Client: The target is an NAD(P)-dependent dehydrogenase of the short-subunit alcohol dehydrogenase family, from bacteria, and the binder is a 63-residue miniprotein. Structures and binding outcomes alike are computational inferences here, not observations.
Target sequence: MELLGRVAVITGAGSGLGRAAAIRLAKQGAQVALLDMDESRLTALADELGEDALAVQTNVADPDSVAAAIEAVLGRFGQIDVCLNAAGVATPGAITNGQESLPLETFRKVIEINLIGLFDVMRQCVTAMASNEPVDGERGVIINVSSGAWDQGQRGQAAYASSKAGVVGLTLPVARDVAKFGVRVVAIAPGLFDTSMASFLPDKVRARLEKMILQPSRLGHPEEFAALVLHIVENQYFNATTISLDAGVRMS
Starting binder sequence: MSKKELEELVEQAKEYLRELIKMGISPEEVGDFNDALFQLYNFAEETGDKELLELFEKFYKNN

Structure prediction before any mutation:
Amino acid sequence: MELLGRVAVITGAGSGLGRAAAIRLAKQGAQVALLDMDESRLTALADELGEDALAVQTNVADPDSVAAAIEAVLGRFGQIDVCLNAAGVATPGAITNGQESLPLETFRKVIEINLIGLFDVMRQCVTAMASNEPVDGERGVIINVSSGAWDQGQRGQAAYASSKAGVVGLTLPVARDVAKFGVRVVAIAPGLFDTSMASFLPDKVRARLEKMILQPSRLGHPEEFAALVLHIVENQYFNATTISLDAGVRMS
Amino acid sequence: MSKKELEELVEQAKEYLRELIKMGISPEEVGDFNDALFQLYNFAEETGDKELLELFEKFYKNN
């Protein structure tokens, strides 16, 4: 898909990898709908990107919030061509401390945001894509952010790893459902990235994290993630698969 | 990893968590960097360091 004049919906656009992808797609001439809980970060990014950006405060776990956001995007831009689901949370907690169980609501909340909310955004975006005029047989692409945790879960990651494994698990069945509309579905499983949160890591903690990464033995650059997102959008032969972008990191 | 190295990592992890809390960083703002935070959480679980576990609980409290 050529991005000039296309419309991208991006959840989690206010920070991290979602932000980096939003910037990259806008630089390629896309119109970007920036969805996040944090209105101030969204407004700042929208001001930076200019008239081709729309900031929409969105709680992906709230179906009414998602419906209103998609309506606003369609009202402003008239269509949706790309959907990047990068919103997520990762509340840790062991299943028990030996005295008390992990509160079930903690688990439910992670699933509601990372999996159910992702599915809600995706299903509404795909429904909008189905009405697009096809270009070279294509009406849209969905890109979902999983994590290396989906199959390399650590202590305290039962909720997070389950949600991210669910993102991997839905990829093929949704791709099968929407292939007749000319829509592709791809997941990315990122490793460890040098976002703004890494800028004040203590030296020994940073060195320990980088030592876990095989080659290159460094945190990934957010621009490397954004470049993969752009390449998936431009290359129609990516479909129904999960792509690890992790430099061979093994979480132990 | 030597015991000394692990103790230093635990102290630096506490410093990092205290800074996140002081700055008012939300768990949602951490985003995909959460996988790195889980490594620090594992230091707390492995050592049983109560202060580091309490800092994690404070940072991620459900509200």
The first step makes four mutations at once: E8Q and L9Q on helix 1, F33E in a loop, and F38M on helix 3. Where does E8Q/L9Q/F33E/F38M stand relative to the baseline, the best design so far, in binding the target?

Consultant: Behind it, by prediction, so the baseline stays. In the baseline, the binder's Glu8 forms a salt bridge with the target's Lys204, and Leu9 lies against Lys204, Val205 and Arg208. Phe33 sits among Met197, Ala198 and Leu201, while Phe38 covers Ala90, Pro92, Gly156, Gln157 and Tyr160. The variant's own pose is too uncertain to read new contacts from. A likely factor is that F33E puts a charge in a nonpolar spot, but four mutations together cannot be told apart.

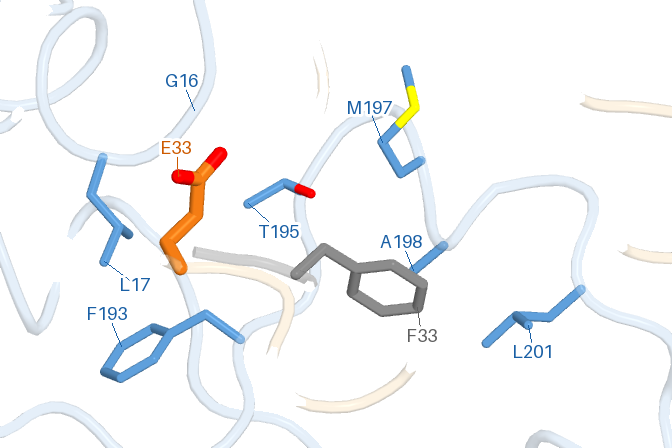
Close-up of F33E laid onto the baseline's pose, with the old side chain gray, the new one orange and target residues including Leu17, Met197, Ala198 and Leu201 blue. Each close-up shows one of several predicted models, with close polar atoms joined by dashes; only those that persist from model to model count as bonds in the text.

Client: Please excuse the basic question, but what does Q39E, on helix 3, do to affinity for the target?

Consultant: It is predicted to leave affinity about where it was, and the baseline stands. Gln39 rests on the target's Leu209 and Met212. Glu39 keeps both contacts and adds a salt bridge with Arg208 and hydrogen bonds to Gln154 and Ser252. Meanwhile, the binder's Asn42 loses its own hydrogen bond to Gln154. That loss may offset part of the gain, though the contacts alone would have suggested some benefit.

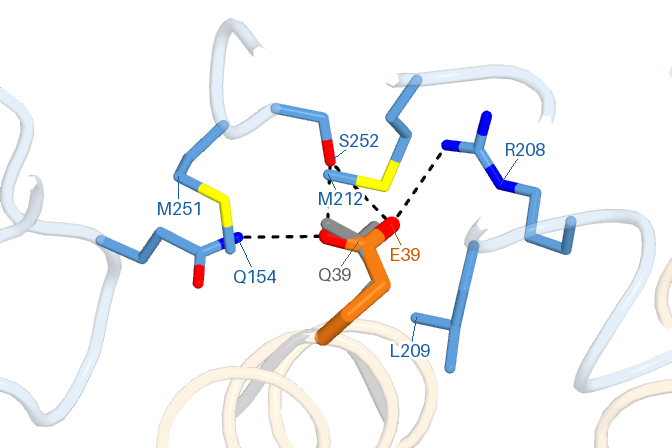
Close-up of Q39E, with the target's Gln154, Arg208, Leu209, Met212 and Ser252.

Client: How does E29F, on helix 2, alter the way the binder recognises the target?

Consultant: Predicted recognition is essentially unchanged, so E29F is not carried forward. Glu29 pairs with the target's Arg41 but also lies near Asp38, which has the same charge. Phe29 gives up the salt bridge, lies against Ser15, Arg41 and Met197, and forms a hydrogen bond to Ser15 through its backbone. Elsewhere, the binder's Asp35 gains a hydrogen bond to Tyr160, while Gln12 loses one to the backbone of Val205. Nonpolar contact may be making up for the lost charge pair.

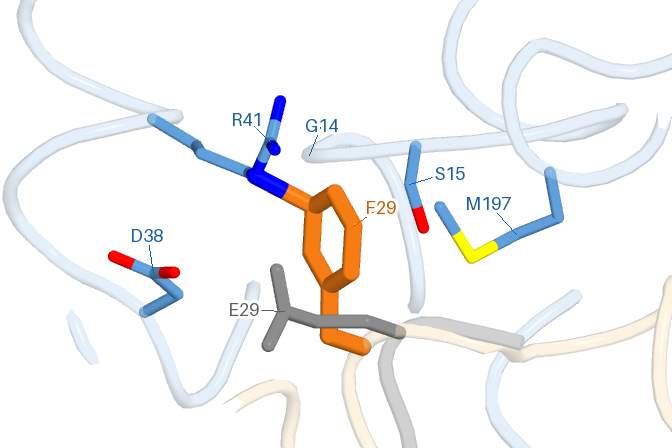
Close-up of E29F, with the target's Ser15, Asp38, Arg41 and Met197.

Client: The same position now takes a larger aromatic. Does E29W bind the target less or more avidly than the baseline?

Consultant: About equally avidly, according to the prediction, and the baseline is kept. Trp29 also loses the salt bridge with Arg41, but it still touches that residue along with Met197, and its backbone hydrogen-bonds to Ser15. The binder's Asp32 gains a hydrogen bond to the backbone of Leu17 and Asp35 gains one to Tyr160, against the loss of Gln12's bond to the backbone of Val205. As with phenylalanine, aromatic contact plausibly compensates for the missing charge pair.

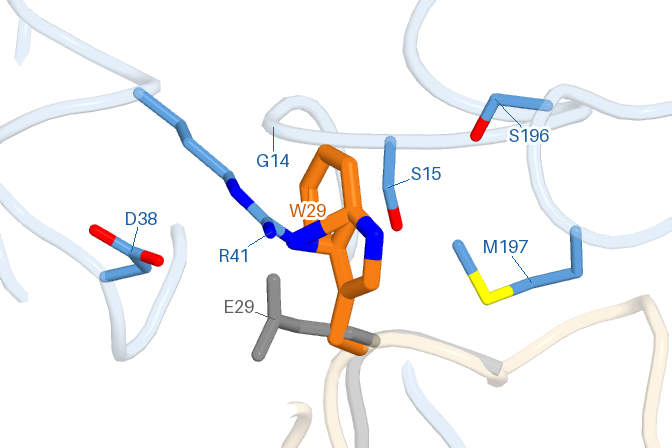
Close-up of E29W, with the target's Ser15, Asp38, Arg41 and Met197.

Client: Next is F43M on helix 3. Where does it stand relative to the baseline?

Consultant: Roughly level in predicted binding, so Phe43 remains. In the baseline, Phe43 only grazes the target's Arg208, and Met43 makes no lasting contact at all. The simplest inference is that so slight a contact leaves little to lose.

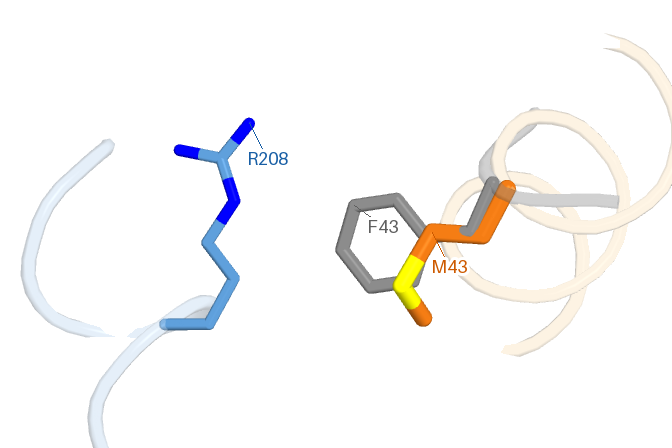
Close-up of F43M, with the target's Arg208.

Client: What does E8R, on helix 1, do to affinity for the target?

Consultant: The prediction leaves it about the same, and Glu8 stays in the baseline. Glu8 pairs with the target's Lys204, whereas Arg8 brings a second positive charge close to that lysine. Plain electrostatics would predict a penalty, so the contacts don't explain the result. One possibility is that this charge pair contributes little to binding.

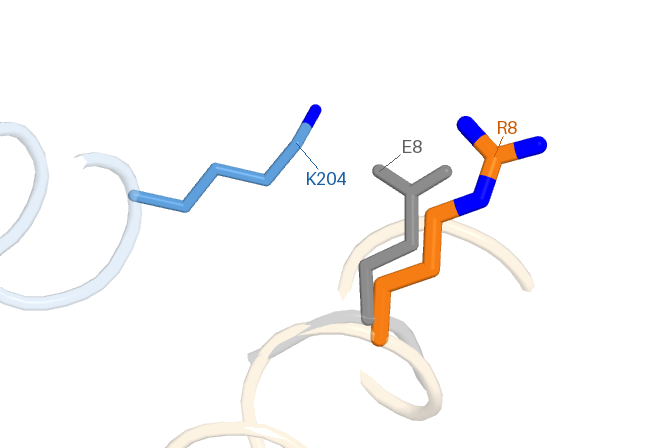
Close-up of E8R, with the target's Lys204.

Client: And E45K, further along helix 3: how does it change recognition of the target?

Consultant: Hardly at all, as modelled, so it is not adopted. Glu45 makes only slight contact with the target's Ala94 and Arg155, and Lys45 is just as marginal against Arg155 and Gly156. Around it, the binder's Leu40 gains contact with Leu209. Met1 loses Arg208, Tyr41 loses Arg155, and Gln12 loses its hydrogen bond to the backbone of Val205. Those losses might suggest weaker binding, which is not what is predicted, and the contacts do not say why.

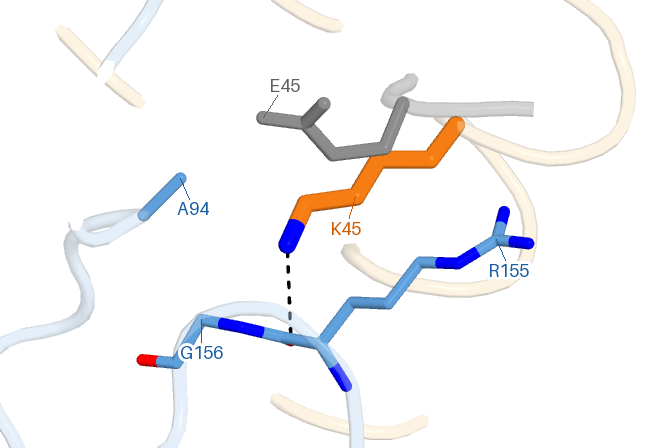
Close-up of E45K, with the target's Ala94, Arg155 and Gly156.

Client: This step pairs E29D on helix 2 with F38I on helix 3. Does E29D/F38I bind less or more avidly than the baseline?

Consultant: About as avidly, by prediction, and neither mutation is kept. Asp29 preserves the salt bridge with the target's Arg41 and still lies near Asp38. Ile38 covers less than Phe38 did: it holds on to Pro92 and Gln157 and adds Gln154, but gives up Ala90, Gly156 and Tyr160. Asn42 picks up contact with Arg155 as Tyr41 loses it, Met1 leaves Arg208, and Gln12 loses its bond to the backbone of Val205. Perhaps a smaller nonpolar side chain is enough at position 38.

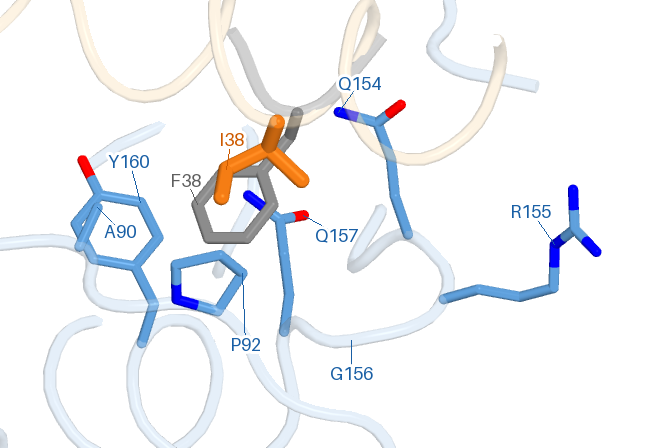
Close-up of F38I, with the target's Pro92, Gln154, Gln157 and Tyr160 among the residues drawn.

Client: Where does L9R/D32E stand relative to the baseline? One mutation is on helix 1, the other in the loop before helix 3.

Consultant: Far behind it in predicted binding, so both are dropped. Leu9 lies against the target's Lys204, Val205 and Arg208, and Asp32 touches Leu17. The variant's pose is too unreliable to show what replaces those contacts. Arg9 would put a positive charge beside two others, a plausible source of repulsion, but D32E came with it and the two effects cannot be separated.

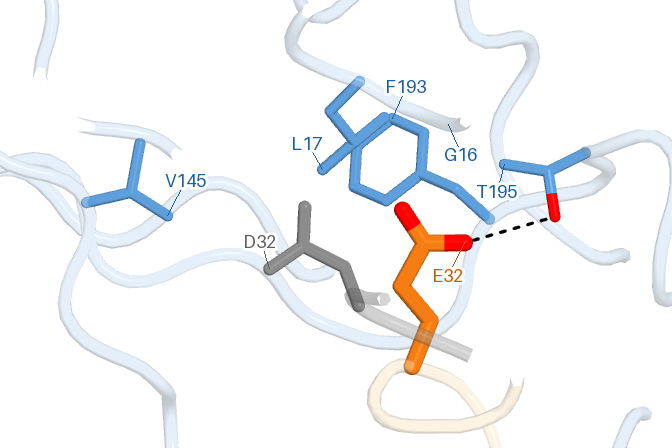
Close-up of D32E, with the target's Gly16, Leu17, Phe193 and Thr195.

Client: What does E8K/N62L do to affinity? Position 8 is on helix 1 and position 62 is on helix 4.

Consultant: Little, if the prediction holds, and the baseline is unchanged. Lys8 replaces the salt bridge to the target's Lys204 with simple contact. Leu62 reaches Pro92, where Asn62 had no steady partner. Against that, Tyr41 loses Pro92 and Arg155, and Gln12 loses its hydrogen bond to the backbone of Val205. New nonpolar contact at 62 may be balancing losses elsewhere, though the pair does not isolate it.

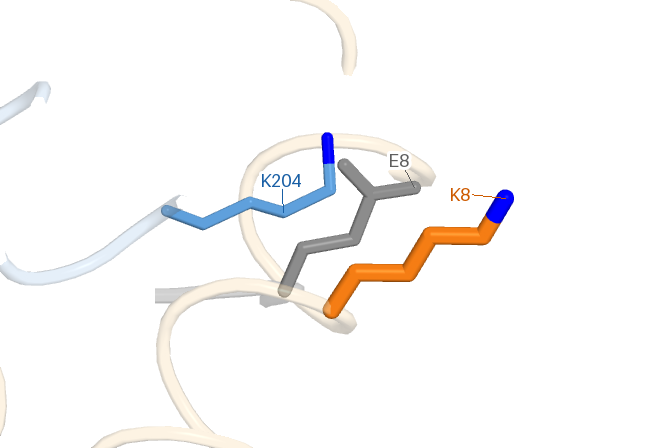
Close-up of E8K, with the target's Lys204.

Client: How does N34A, at the start of helix 3, alter recognition of the target?

Consultant: Recognition is predicted to improve, and N34A joins the baseline. Asn34 sits against the target's Ala90, while Ala34 sits against Tyr160 instead. Nearby, Asp32 gains a hydrogen bond to the backbone of Leu17, Asp35 forms one to Gln154 through its own backbone, and Gln39 also reaches Gln154. As this is a single mutation, the gain belongs to it. A small nonpolar residue probably suits this spot better than a polar amide.

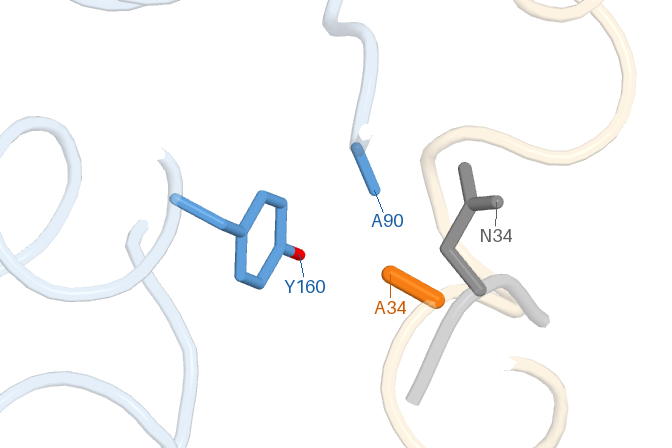
Close-up of N34A, with the target's Ala90 and Tyr160.

Client: Four mutations come next: M1L at the start of the chain, E29D on helix 2, and Y41L and E46R on helix 3. Does M1L/E29D/Y41L/E46R bind less or more avidly than the baseline?

Consultant: Far less avidly, by prediction, and none is kept. Leu1 loses Met1's contact with the target's Arg208, while Asp29 keeps the salt bridge with Arg41. Tyr41 had touched Pro92, Arg155 and Gly156 and hydrogen-bonded to the backbone of Ala94; Leu41 only brushes Pro92. Arg46 lies near Arg208, which has the same charge. Glu45 gains a salt bridge with Arg155 and Leu20 gains Met197, but Asn42, Phe56 and Tyr60 each lose a contact. Losing the tyrosine's polar and aromatic contacts may matter most, though the set does not prove it.

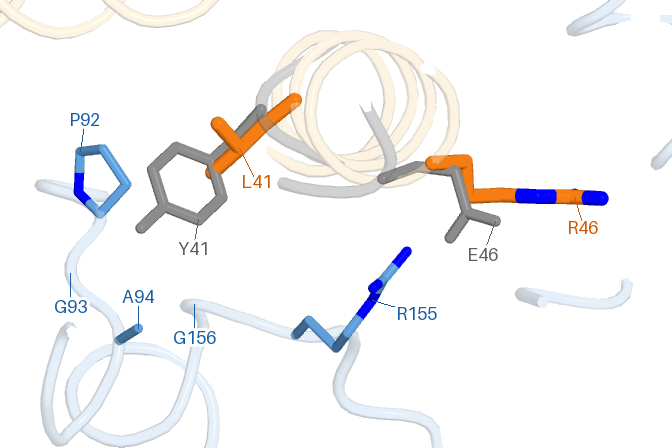
Close-up of Y41L and E46R, with the target's Pro92, Ala94, Arg155 and Gly156.

Client: Where does M23K/E45L stand, with one mutation on helix 1 and the other on helix 3?

Consultant: Ahead of the baseline in predicted binding, so both are carried forward. Lys23 still lies against the target's Phe200, as Met23 did, and Leu45 still lies against Arg155, as Glu45 did. The binder's Asn42 trades its hydrogen bond to Gln154 for bonds to Arg155, including its backbone, and Asp35 loses one to Ser147. These contacts don't clearly account for the gain, nor do they show which mutation brings it.

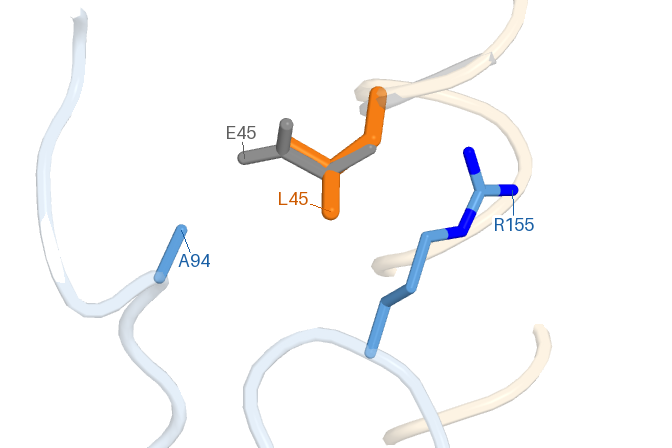
Close-up of E45L, with the target's Ala94 and Arg155.

Client: What does P27M/L40M do to affinity? Position 27 is on helix 2, position 40 on helix 3.

Consultant: It raises it, according to the prediction, and both mutations enter the baseline. Pro27 only skims the target's Gly88 and Val89, whereas Met27 makes firm contact with Val89 and Lys109. Met40 keeps Leu40's contact with Val205. In addition, Glu28 gains Met37, and Tyr60 gains a hydrogen bond to the backbone of Ala90. The longer nonpolar side chain at 27 is a reasonable explanation, but L40M is not ruled out as a contributor.

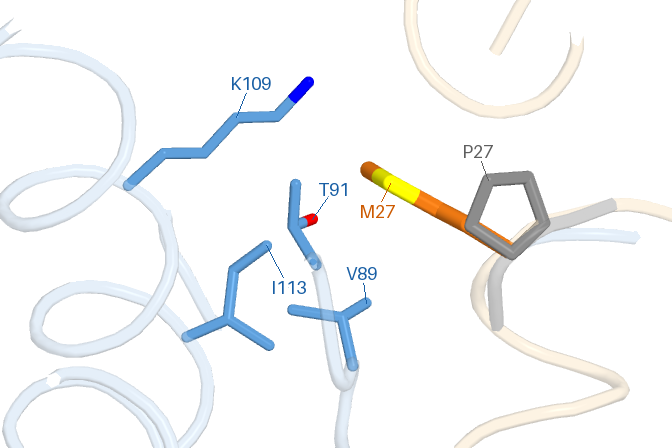
Close-up of P27M, with the target's Val89, Thr91, Lys109 and Ile113.

Client: The next step combines F38G and F43W on helix 3, D49N in a loop, and N63Q at the end of the chain. How does F38G/F43W/D49N/N63Q alter recognition?

Consultant: It improves, as predicted, and all four mutations are carried forward. Gly38 gives up nearly all of Phe38's broad contact, keeping only slight touches on the target's Gln154 and Gln157. Trp43 turns Phe43's faint contact with Val205 and Arg208 into a firm one. Asn49 makes no steady contact, like Asp49 before it, and Gln63 loses a slight touch on Lys109. Asn42 regains its hydrogen bond to Gln154, while Met40 loses Val205 and Tyr60 loses its bond to Ala90. The larger aromatic at 43 may outweigh the loss at 38, but no single mutation can be credited.

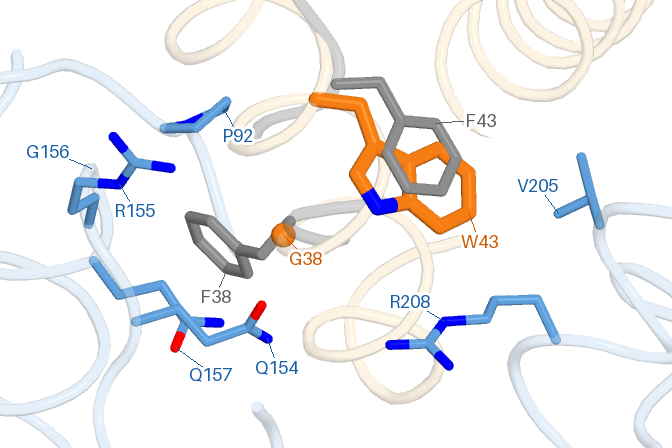
Close-up of F38G and F43W, with the target's Pro92, Gln154, Gln157, Val205 and Arg208 among the residues drawn.

Client: Does E19I/N42D, on helices 1 and 3, bind less or more avidly than the baseline?

Consultant: About equally avidly, by prediction, so neither is adopted. Ile19 keeps Glu19's contact with the target's Phe200. Asp42 replaces Asn42's hydrogen bonds to Gln154 and Arg155 with a salt bridge to Arg155. Elsewhere, Glu8 loses contact with Lys204, Ala36 loses Leu209, and Asp35 loses its backbone's hydrogen bond to Gln154. The new charge pair may roughly offset what is lost.

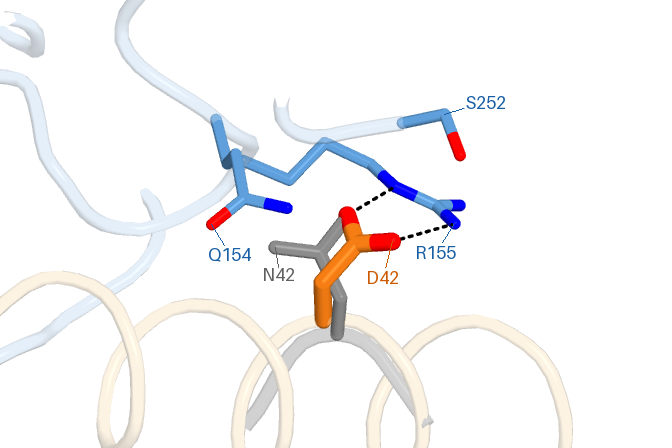
Close-up of N42D, with the target's Gln154, Arg155 and Ser252.

Client: Where does L9K/D35E, again on helices 1 and 3, stand relative to the baseline?

Consultant: Far behind in predicted binding, and the baseline holds. Lys9 still touches the target's Lys204 and Arg208 but loses Val205. Asp35 hydrogen-bonds to Gln157, and to Gln154 through its backbone, while resting on Met251. Glu35 shifts to hydrogen bonds with Ser147 and the backbone of Ala149, and touches Leu192 as well as Met251. Ala36 loses Leu209, Gln39 loses contact with Gln154, and Asn42 loses its hydrogen bond there. Positive charge beside Lys204 and Arg208 is a likely handicap, but D35E may share the blame.

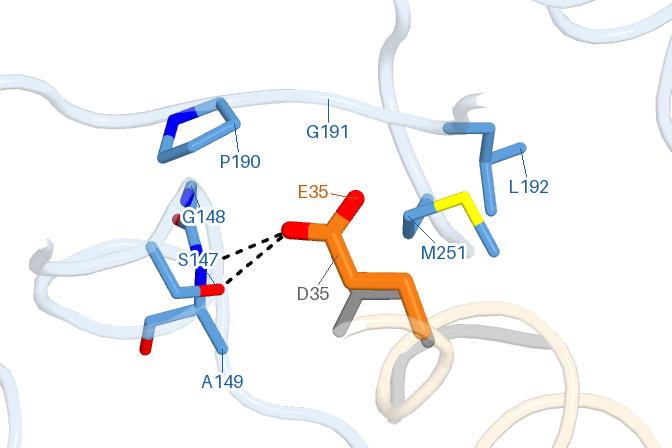
Close-up of D35E, with the target's Ser147, Ala149, Leu192 and Met251.

Client: Which design is the overall best, then?

Consultant: The baseline as it stood before L9K/D35E. It carries M23K, P27M, N34A, F38G, L40M, F43W, E45L, D49N and N63Q, and is predicted to bind far better than the starting design.
Final binder sequence: MSKKELEELVEQAKEYLRELIKKGISMEEVGDFADALGQMYNWALETGNKELLELFEKFYKNQ

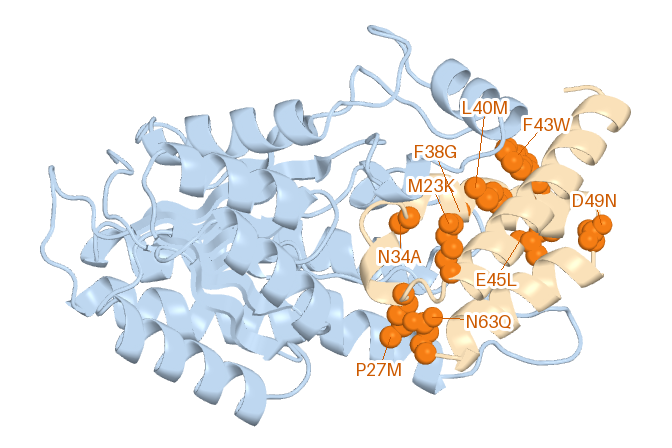
The whole final complex, with the target pale blue, the binder pale orange and the side chains that differ from the start shown as orange spheres.

Client: What does this target want from a binder?

Consultant: The predictions favor a nonpolar and aromatic core with polar contacts around it. Along the target's Met197 to Pro202 stretch, that core is the binder's Tyr16, Leu20, Ile25 and Phe33. Only Phe33 is tested there, and its change to glutamate belongs to a losing set. Leu9 is best left nonpolar: glutamine, arginine and lysine all appear in losing combinations, though never alone.

Position 34 gives the clearest lesson, since alanine helps by itself. Methionine at 27 and tryptophan at 43 add contact within winning sets, so their individual shares are unknown. Methionine at 43 does no better than phenylalanine. Position 38 needs no large aromatic once the other changes are present, as glycine there is part of a winning set.

For polar contacts, the predictions favor keeping Asp35 and Tyr41, whose replacements fall in strongly losing sets. Position 42 accepts asparagine or aspartate facing Arg155, and 39 accepts glutamine or glutamate. Position 29 is tolerant: phenylalanine and tryptophan each match glutamate. Position 45 takes lysine without harm, and leucine there is part of a winning pair.

What to avoid, with due doubt, is charge in the pocket around Phe33 and positive charge at position 9, near Lys204 and Arg208. That caution does not extend to position 8, where arginine alone, and lysine alongside N62L, make little predicted difference.